# Antibody edits at a charged site on methylmalonyl-CoA epimerase

This site on bacterial methylmalonyl-CoA epimerase posed a problem of mixed chemistry. Arginines and glutamates lay among aliphatic and aromatic side chains, so a binder had to cover nonpolar surface without stripping water from charges it could not pair.

Target sequence: MLALDHVGIAVRHLSDAARVYETLLGLTITERYELPAEGVRIAFVRSGAVDLEFLEPVGDGGPLATFLATRGPGLHHVAFRVPDLKAALAAAVAGGATPVEPAPRRGARGSLIAFLHPSTAGGVLVELVER

Starting antibody Fv: VH: QVQLVQSGAEVKKPGASVKVSCKASGYTFTDHGINWMRQAPGQGLEWMGWINPNRGKATYADKFQGRVTFTLDTSISTAYMELSRLRSDDTAVYYCAREFDTPWYSTPEKWGQGTLVTVSS VL: DVVMTQSPLSLPVTLGQPASISCRSSQSLLSGFGQNYLHWYLQKPGQSPQLLIYLASKRAWGVPDRFSGSGSGTDFTLKISRVEAEDVGVYYCMQNLYLTDTFGQGTKLEIK

In silico complex, binder last:
Amino acid sequence: MLALDHVGIAVRHLSDAARVYETLLGLTITERYELPAEGVRIAFVRSGAVDLEFLEPVGDGGPLATFLATRGPGLHHVAFRVPDLKAALAAAVAGGATPVEPAPRRGARGSLIAFLHPSTAGGVLVELVER
Amino acid sequence: QVQLVQSGAEVKKPGASVKVSCKASGYTFTDHGINWMRQAPGQGLEWMGWINPNRGKATYADKFQGRVTFTLDTSISTAYMELSRLRSDDTAVYYCAREFDTPWYSTPEKWGQGTLVTVSS
Amino acid sequence: DVVMTQSPLSLPVTLGQPASISCRSSQSLLSGFGQNYLHWYLQKPGQSPQLLIYLASKRAWGVPDRFSGSGSGTDFTLKISRVEAEDVGVYYCMQNLYLTDTFGQGTKLEIK
């Protein structure tokens, strides 16, 4: 059984997420990243075993800014933990999934990650993370 | 402050094995992957592979598959690279490097000082 | 395997003059998210490599703005607008879009 690792949520401002998740829901921001050269600010909120990853674009030229301009704020991606990413990705591709990138690559905290194109999951970007 | 301190130089005979240590400090060891590279005298950099700190799973470059093993001891924040059945062309400086990472990507940033391994008869 | 080819391999430069180093990849390094997974490292004499440029064009922390990276897909360039004595060393491009990371052969920059 695959566990949900995190949910990515696009927001116009991280303060919008803080208003809802801290004030109304009583959750706490656990980590922040200021990555303006990469066009993003990120805040994490832990809910049980799952992280909420809030994504604020910096500037207007990147893929996150494009997402907000076309889709508005909301769910950006869902990520599932897998014990063996190479095997999980191969199985997904055999089942008709389309990878976004040609191979798995390294992500945060030494994780191996891969993304499945939204056409695979009815318009939802799916991440697989080996953790 | 992030530091990676490697074990000292080693002299080995062909056919032997070597185990190089890389002790990390200044960060949460399990939050970042460790890469291993080597550099033969007068030659360029060569990637040997990478280890996932959460599961201790390694990815090895094809050239080294079957001869190299990466391990971790998280209790002392130390990574290890063991290369077996040494040949004279394994003479090189061996480097560990911690990845700089974001939620979406990573790349080697902080490097150890290097460990010279000399393989001679 | 992705082959990374640098040119020139030896680059003598007059102090204060510009320098340019080319790196070509046998496969595209442009991800499905529009980023190029091409990085530049400098190894000064007697030192460990240090990260200069990541994602083709972004300067690592503390890197002077006379260093710049450009390019996309398979062709990439590192430029130094005005070479200083401290810039001496070997420059490497490296890709990590694929599971197996690969370095270019290196370009040795020297003051002539």

Every structure and binding effect described here came from computation, and none was measured. Binder residues are marked HC (heavy chain) or LC (light chain), and unmarked residues belong to the target. Numbering is sequential along each chain. Each variant was built on the best design so far and compared with it, and its edits were dropped unless noted as kept.

## HC Y105S

When HC Y105S was introduced into the starting design, predicted binding declined sharply. In CDR-H3, the tyrosine had lain against target Glu38 and hydrogen-bonded to it. Serine retained a hydroxyl but probably lacked the reach, although the variant gave no reliable pose in which to check.

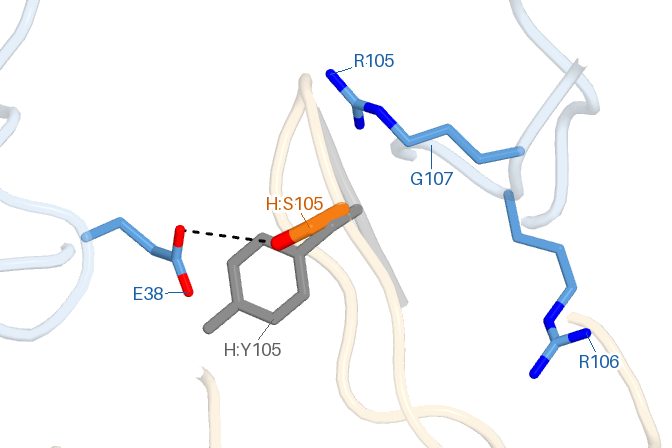
HC Y105S is shown with the old side chain in gray, the new one in orange, and target Glu38, Arg105, Arg106 and Gly107 in blue. Only one of the repeated predictions is pictured each time, with dashes for its possible hydrogen bonds; the text goes by what most predictions agree on, which may be fewer bonds.

## LC Y98I

After LC Y98I, the binder showed a large loss in computed affinity. The CDR-L3 tyrosine had rested on target Pro102, and the isoleucine variant could not be placed with confidence. Aromatic faces pair well with proline rings, a fit that a branched side chain may have failed to reproduce.

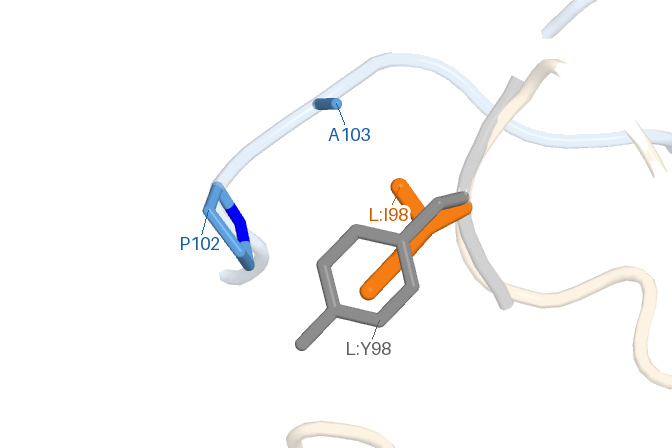
LC Y98I is shown beside target Pro102 and Ala103.

## LC Q35K

LC Q35K was expected to raise affinity greatly, and the edit was kept. The CDR-L1 glutamine had no lasting target contact, and the lysine only grazed Glu38. Elsewhere, HC Thr102 and HC Pro103 gained packing on Tyr33, while HC Tyr105 lost its hydrogen bond to Glu38. Attraction between lysine and glutamate may have helped, but so light a contact did not explain the size of the gain.

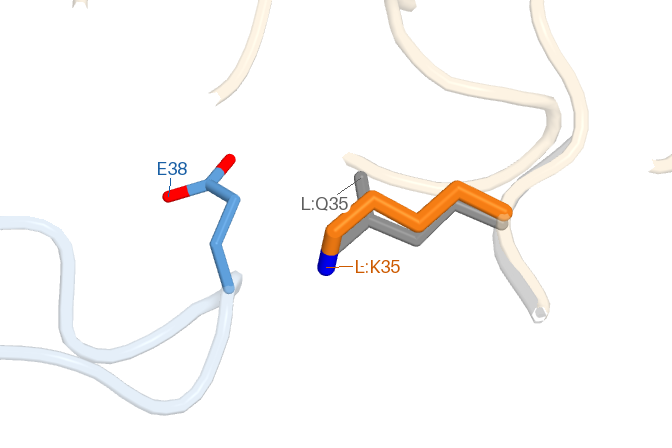
LC Q35K is shown with target Glu38.

## HC R55N, HC Y105P and LC K58N

With HC R55N, HC Y105P and LC K58N, modelled binding came out far weaker than for the best design so far. HC Arg55 in CDR-H2 had hydrogen-bonded to the Arg131 backbone, and LC Lys58 in CDR-L2 to that of Ala37, while HC Tyr105 had covered Glu38. All three side chains became shorter, and proline also restricted the backbone. No dependable pose emerged, and the effects could not be separated.

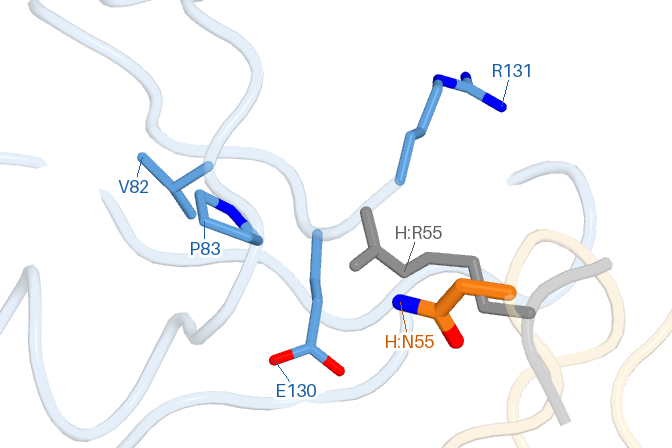
HC R55N is shown near target Val82, Pro83, Glu130 and Arg131.

## HC W50D, LC F33E and LC L97V

In the presence of HC W50D, LC F33E and LC L97V, predicted binding appeared greatly diminished. HC Trp50 in CDR-H2 had covered Arg106 and the stretch from Gly110 to Leu112. LC Phe33 in CDR-L1 had nestled among Val100, Glu101, Phe115 and Leu125, and LC Leu97 in CDR-L3 had met Glu101 and Pro102. Putting carboxylates where rings had packed was plausibly costly, but the complex was too uncertain to interpret.

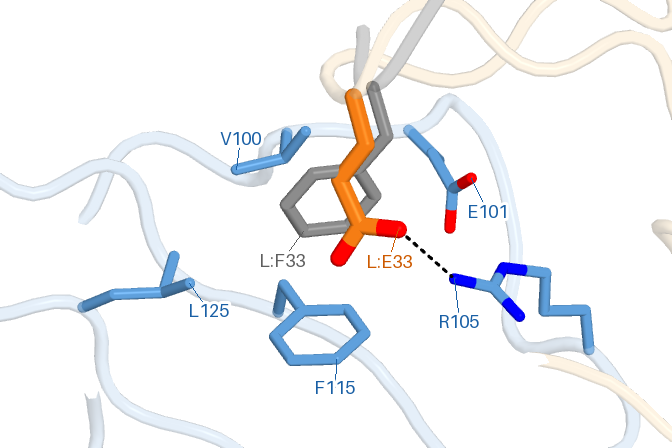
LC F33E is shown among target Val100, Glu101, Arg105, Phe115 and Leu125.

## HC R55N, HC S106T and LC T100P

When HC R55N, HC S106T and LC T100P were introduced, computed binding fell steeply. HC Arg55 had contacted Pro83 and Arg131, and HC Ser106 in CDR-H3 had hydrogen-bonded to the Arg106 backbone. LC Thr100 in CDR-L3 had no consistent partner. Lost reach, crowding by the added methyl and a loop reshaped by proline all remained possible causes, since no trustworthy pose was found.

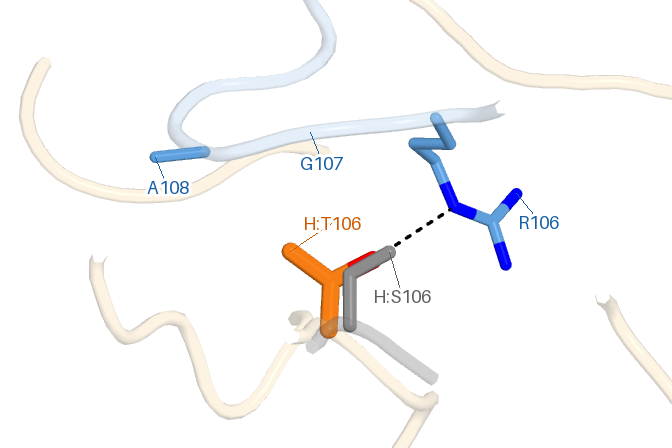
HC S106T is shown beside target Arg106, Gly107 and Ala108.

## LC Y54W

After LC Y54W, the binder showed a loss in predicted affinity. This framework tyrosine had both packed against Glu38 and hydrogen-bonded to it, whereas tryptophan hardly met it. The larger ring apparently could not replace a well-placed hydroxyl, even though HC Trp104 gained a hydrogen bond to Glu53.

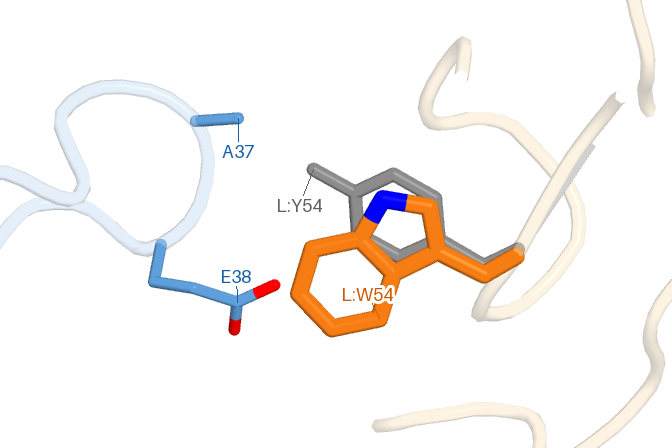
LC Y54W is shown with target Ala37 and Glu38.

## HC G33Y, HC T102D and LC Y98T

Together, HC G33Y, HC T102D and LC Y98T were expected to lower affinity severely. HC Gly33 in CDR-H1 had brushed Gly110, perhaps leaving little room for a ring. HC Thr102 in CDR-H3 had leaned on Tyr33 and Leu35, an unlikely setting for a charge, and LC Tyr98 had covered Pro102. The variant had no convincing pose, and any of the edits could have contributed.

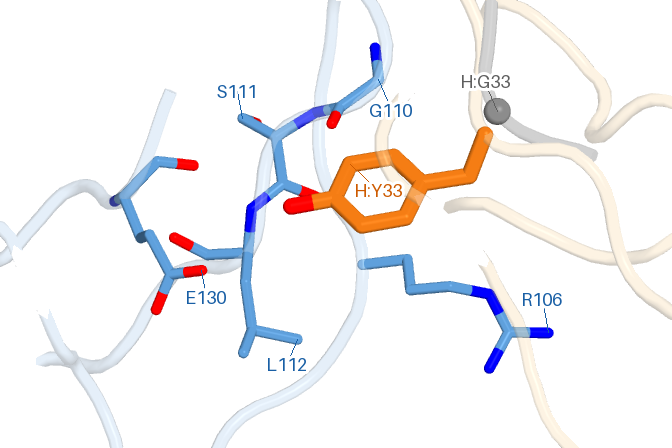
HC G33Y is shown laid onto the earlier design's pose, with target Arg106, Gly110, Ser111, Leu112 and Glu130.

## HC P103L, LC Y54F and LC K58R

With HC P103L, LC Y54F and LC K58R, modelled binding came out much weaker. In CDR-H3, leucine retained the proline's contacts with Tyr33, Ile42, Phe44 and Ala108, adding Leu35 and a backbone hydrogen bond to Ala108. However, LC Phe54 and LC Arg58 contacted Ala37 without engaging Glu38 as their predecessors had, and HC Asp101 and HC Thr102 also lost contacts. These losses may have outweighed the extra packing.

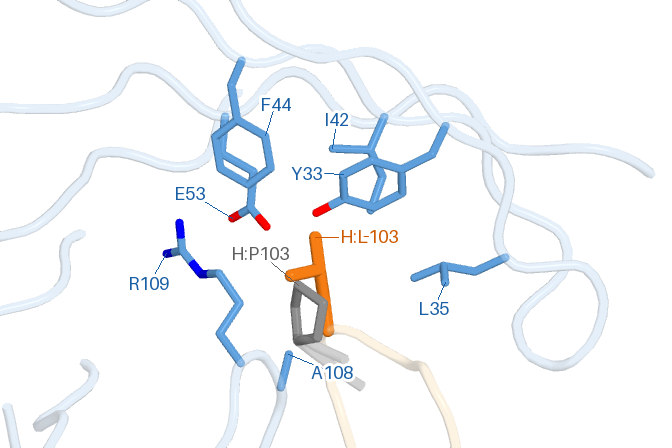
HC P103L is shown among target residues including Tyr33, Leu35, Ile42, Phe44 and Ala108.

## LC K35F

In the presence of LC K35F, computed binding appeared sharply reduced. Phenylalanine settled on Pro63, giving up the lysine's marginal contact with Glu38. HC Thr102 and HC Pro103 lost the Tyr33 packing that had arrived with lysine, and HC Lys57 lost a salt bridge to Asp84. Lysine had now outperformed two neutral residues here, suggesting that its charge mattered.

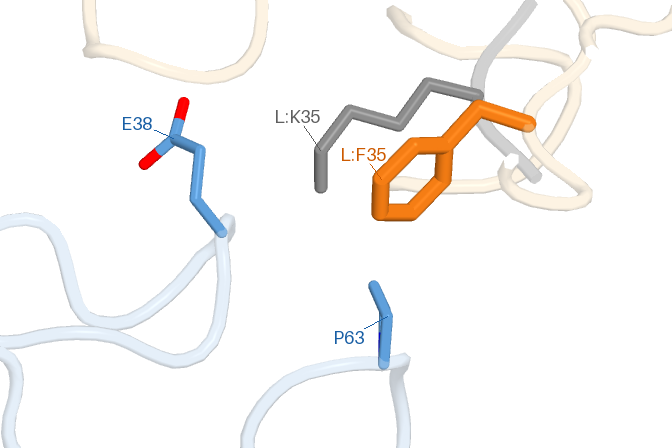
LC K35F is shown with target Glu38 and Pro63.

## HC D31M

When HC D31M was introduced into the best design so far, predicted binding declined. This CDR-H1 position exchanged a backbone hydrogen bond with Gly110 for packing on Arg109, and the salt bridge from HC Lys57 to Asp84 disappeared. An acidic residue may have suited this arginine-rich target loop better.

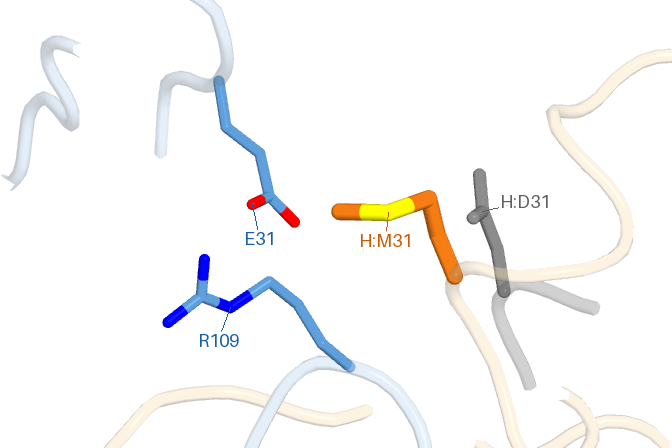
HC D31M is shown with target Glu31 and Arg109.

## HC T102L, HC W104Y and LC K58I

After HC T102L, HC W104Y and LC K58I, the binder showed a gain in modelled affinity, and all three edits were kept. HC Trp104 in CDR-H3 had lain against Val40 and Ile42. Tyrosine packed against Ile42, Glu53 and Phe115 and hydrogen-bonded to Glu53 and His77, apparently satisfying both the oily and the polar parts of this pocket.

HC Leu102 stayed on Tyr33 and Leu35, and LC Ile58 on Ala37 and Glu38, though each position gave up a hydrogen bond to the target backbone. This variant alone could not show which edit helped.

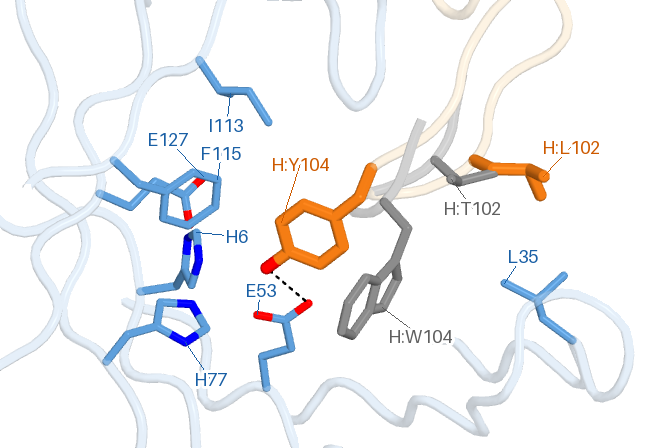
HC W104Y and HC T102L are shown with target residues including Leu35, Glu53, His77, Ile113 and Phe115.

## LC Y37Q

LC Y37Q was expected to lower affinity. The CDR-L1 tyrosine had offered Arg105 both a packing surface and a hydrogen bond, while glutamine scarcely reached it. LC Ser31 and LC Phe33 also lost some packing, so the ring may have helped to seat the whole loop.

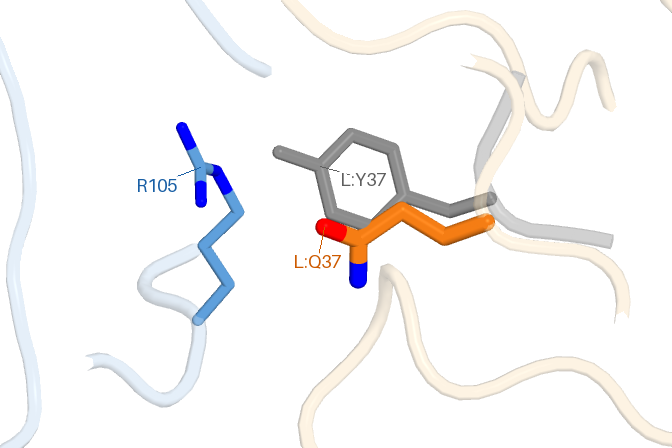
LC Y37Q is shown beside target Arg105.

## HC E99D

With HC E99D, predicted binding came out stronger, and the edit was kept. The shorter CDR-H3 acid preserved the salt bridge to Arg106 but no longer packed against it, while HC Ser106 gained such packing. Aspartate may have held the charge pair with less flexibility to lose, although the contacts did not establish a reason.

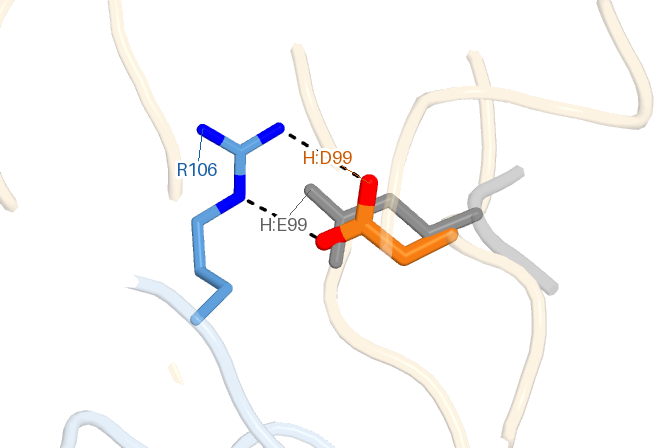
HC E99D is shown with target Arg106.

## LC L97K

In the presence of LC L97K, modelled binding appeared greatly diminished. Leucine had sat against Pro102, whereas lysine only skimmed Pro102, Pro104 and Arg105. CDR-H3 also lost packing on Tyr33, Ile42 and Glu38. Trading a nonpolar contact for a positive charge near an arginine was a likely cause.

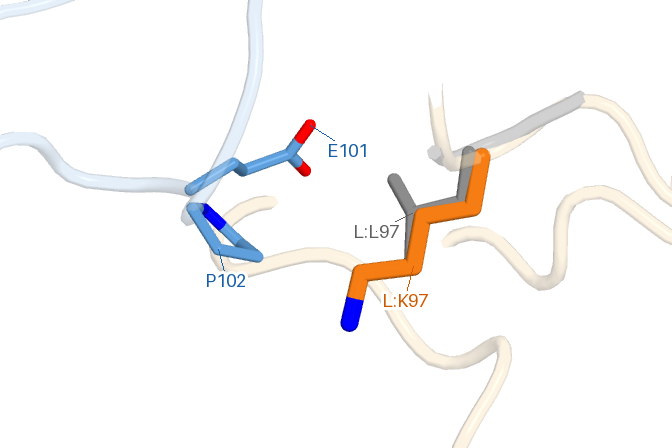
LC L97K is shown beside target Glu101 and Pro102.

## HC Y105S on the updated design

When HC Y105S was introduced into the best design so far, computed binding declined, though less steeply than in the starting design. Serine lost the packing on Glu38 and made only glancing contact with Arg105, Arg106 and Gly107. HC Leu102 and HC Tyr104 lost packing too, suggesting that the ring had also supported its neighbors.

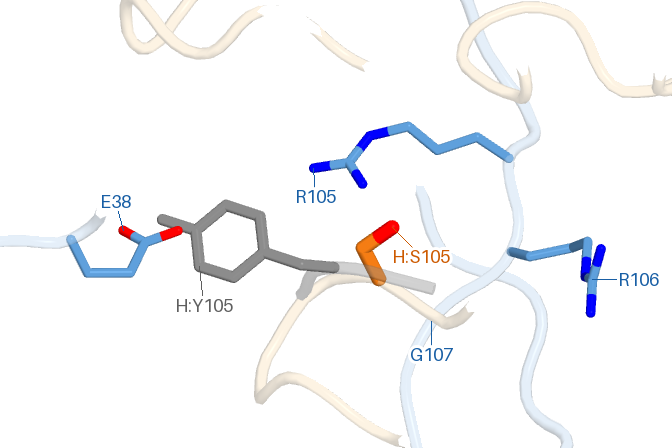
HC Y105S is shown with target Glu38, Arg105, Arg106 and Gly107.

## HC Y104W

After HC Y104W, the binder showed a loss in predicted affinity. Tryptophan still hydrogen-bonded to Glu53 and gained Leu55, but it lost the bond to His77 and the packing on Ile42, Ile113 and Phe115. This reversal isolated one of the three edits adopted together, supporting a contribution from tyrosine while leaving the value of HC T102L and LC K58I unresolved.

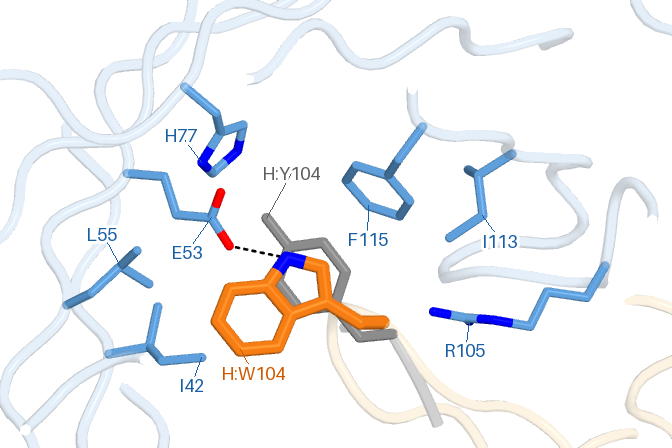
HC Y104W is shown among target residues including Ile42, Glu53, Leu55, His77, Ile113 and Phe115.

## The design with LC Q35K, HC T102L, HC W104Y, LC K58I and HC E99D

The best design overall carried these five edits. It was predicted to bind far better than the starting design, with a confidently modelled interface.

Final sequence: VH: QVQLVQSGAEVKKPGASVKVSCKASGYTFTDHGINWMRQAPGQGLEWMGWINPNRGKATYADKFQGRVTFTLDTSISTAYMELSRLRSDDTAVYYCARDFDLPYYSTPEKWGQGTLVTVSS VL: DVVMTQSPLSLPVTLGQPASISCRSSQSLLSGFGKNYLHWYLQKPGQSPQLLIYLASIRAWGVPDRFSGSGSGTDFTLKISRVEAEDVGVYYCMQNLYLTDTFGQGTKLEIK

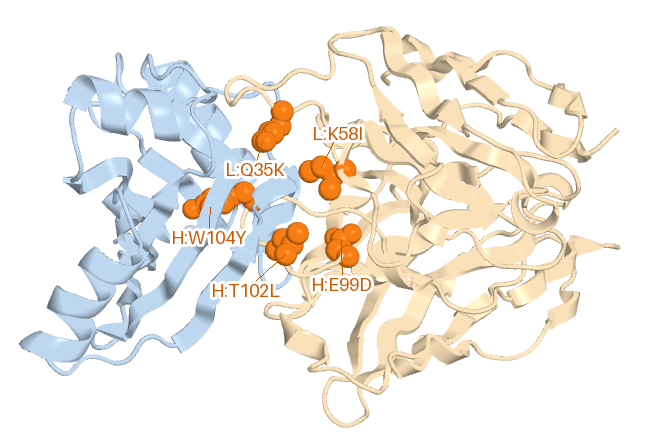
The whole final complex is shown with the target in pale blue, the binder in pale orange, and side chains that differ from the start as orange spheres.

## What the predictions favored

In CDR-H3, the predictions favored a short acid at HC 99 against Arg106, tyrosine at HC 104 to reach Glu53 and His77 amid nonpolar neighbors, and tyrosine at HC 105 against Glu38. Nonpolar HC Leu102 and HC Pro103 covered Tyr33, Leu35 and Ile42, though neither was tested alone. In CDR-H1, aspartate was preferred to methionine at HC 31.

On the light chain, they favored tyrosine at LC 54 and lysine at LC 35 around Glu38, tyrosine at LC 37 against Arg105, and LC Leu97 and LC Tyr98 over Pro102. HC Trp50, HC Arg55 and LC Phe33 also carried the interface but were changed only in groups. The salt bridges from HC Lys57 to Asp84 and Glu130, and from LC Asp101 to Arg106, were never probed directly.

The predictions argued against removing the contacting tyrosine rings, substituting tryptophan at HC 104 or LC 54, and placing charges on nonpolar patches. Overall, they favored side chains that could pack and hydrogen-bond at once, with charges placed near an opposite charge on the target.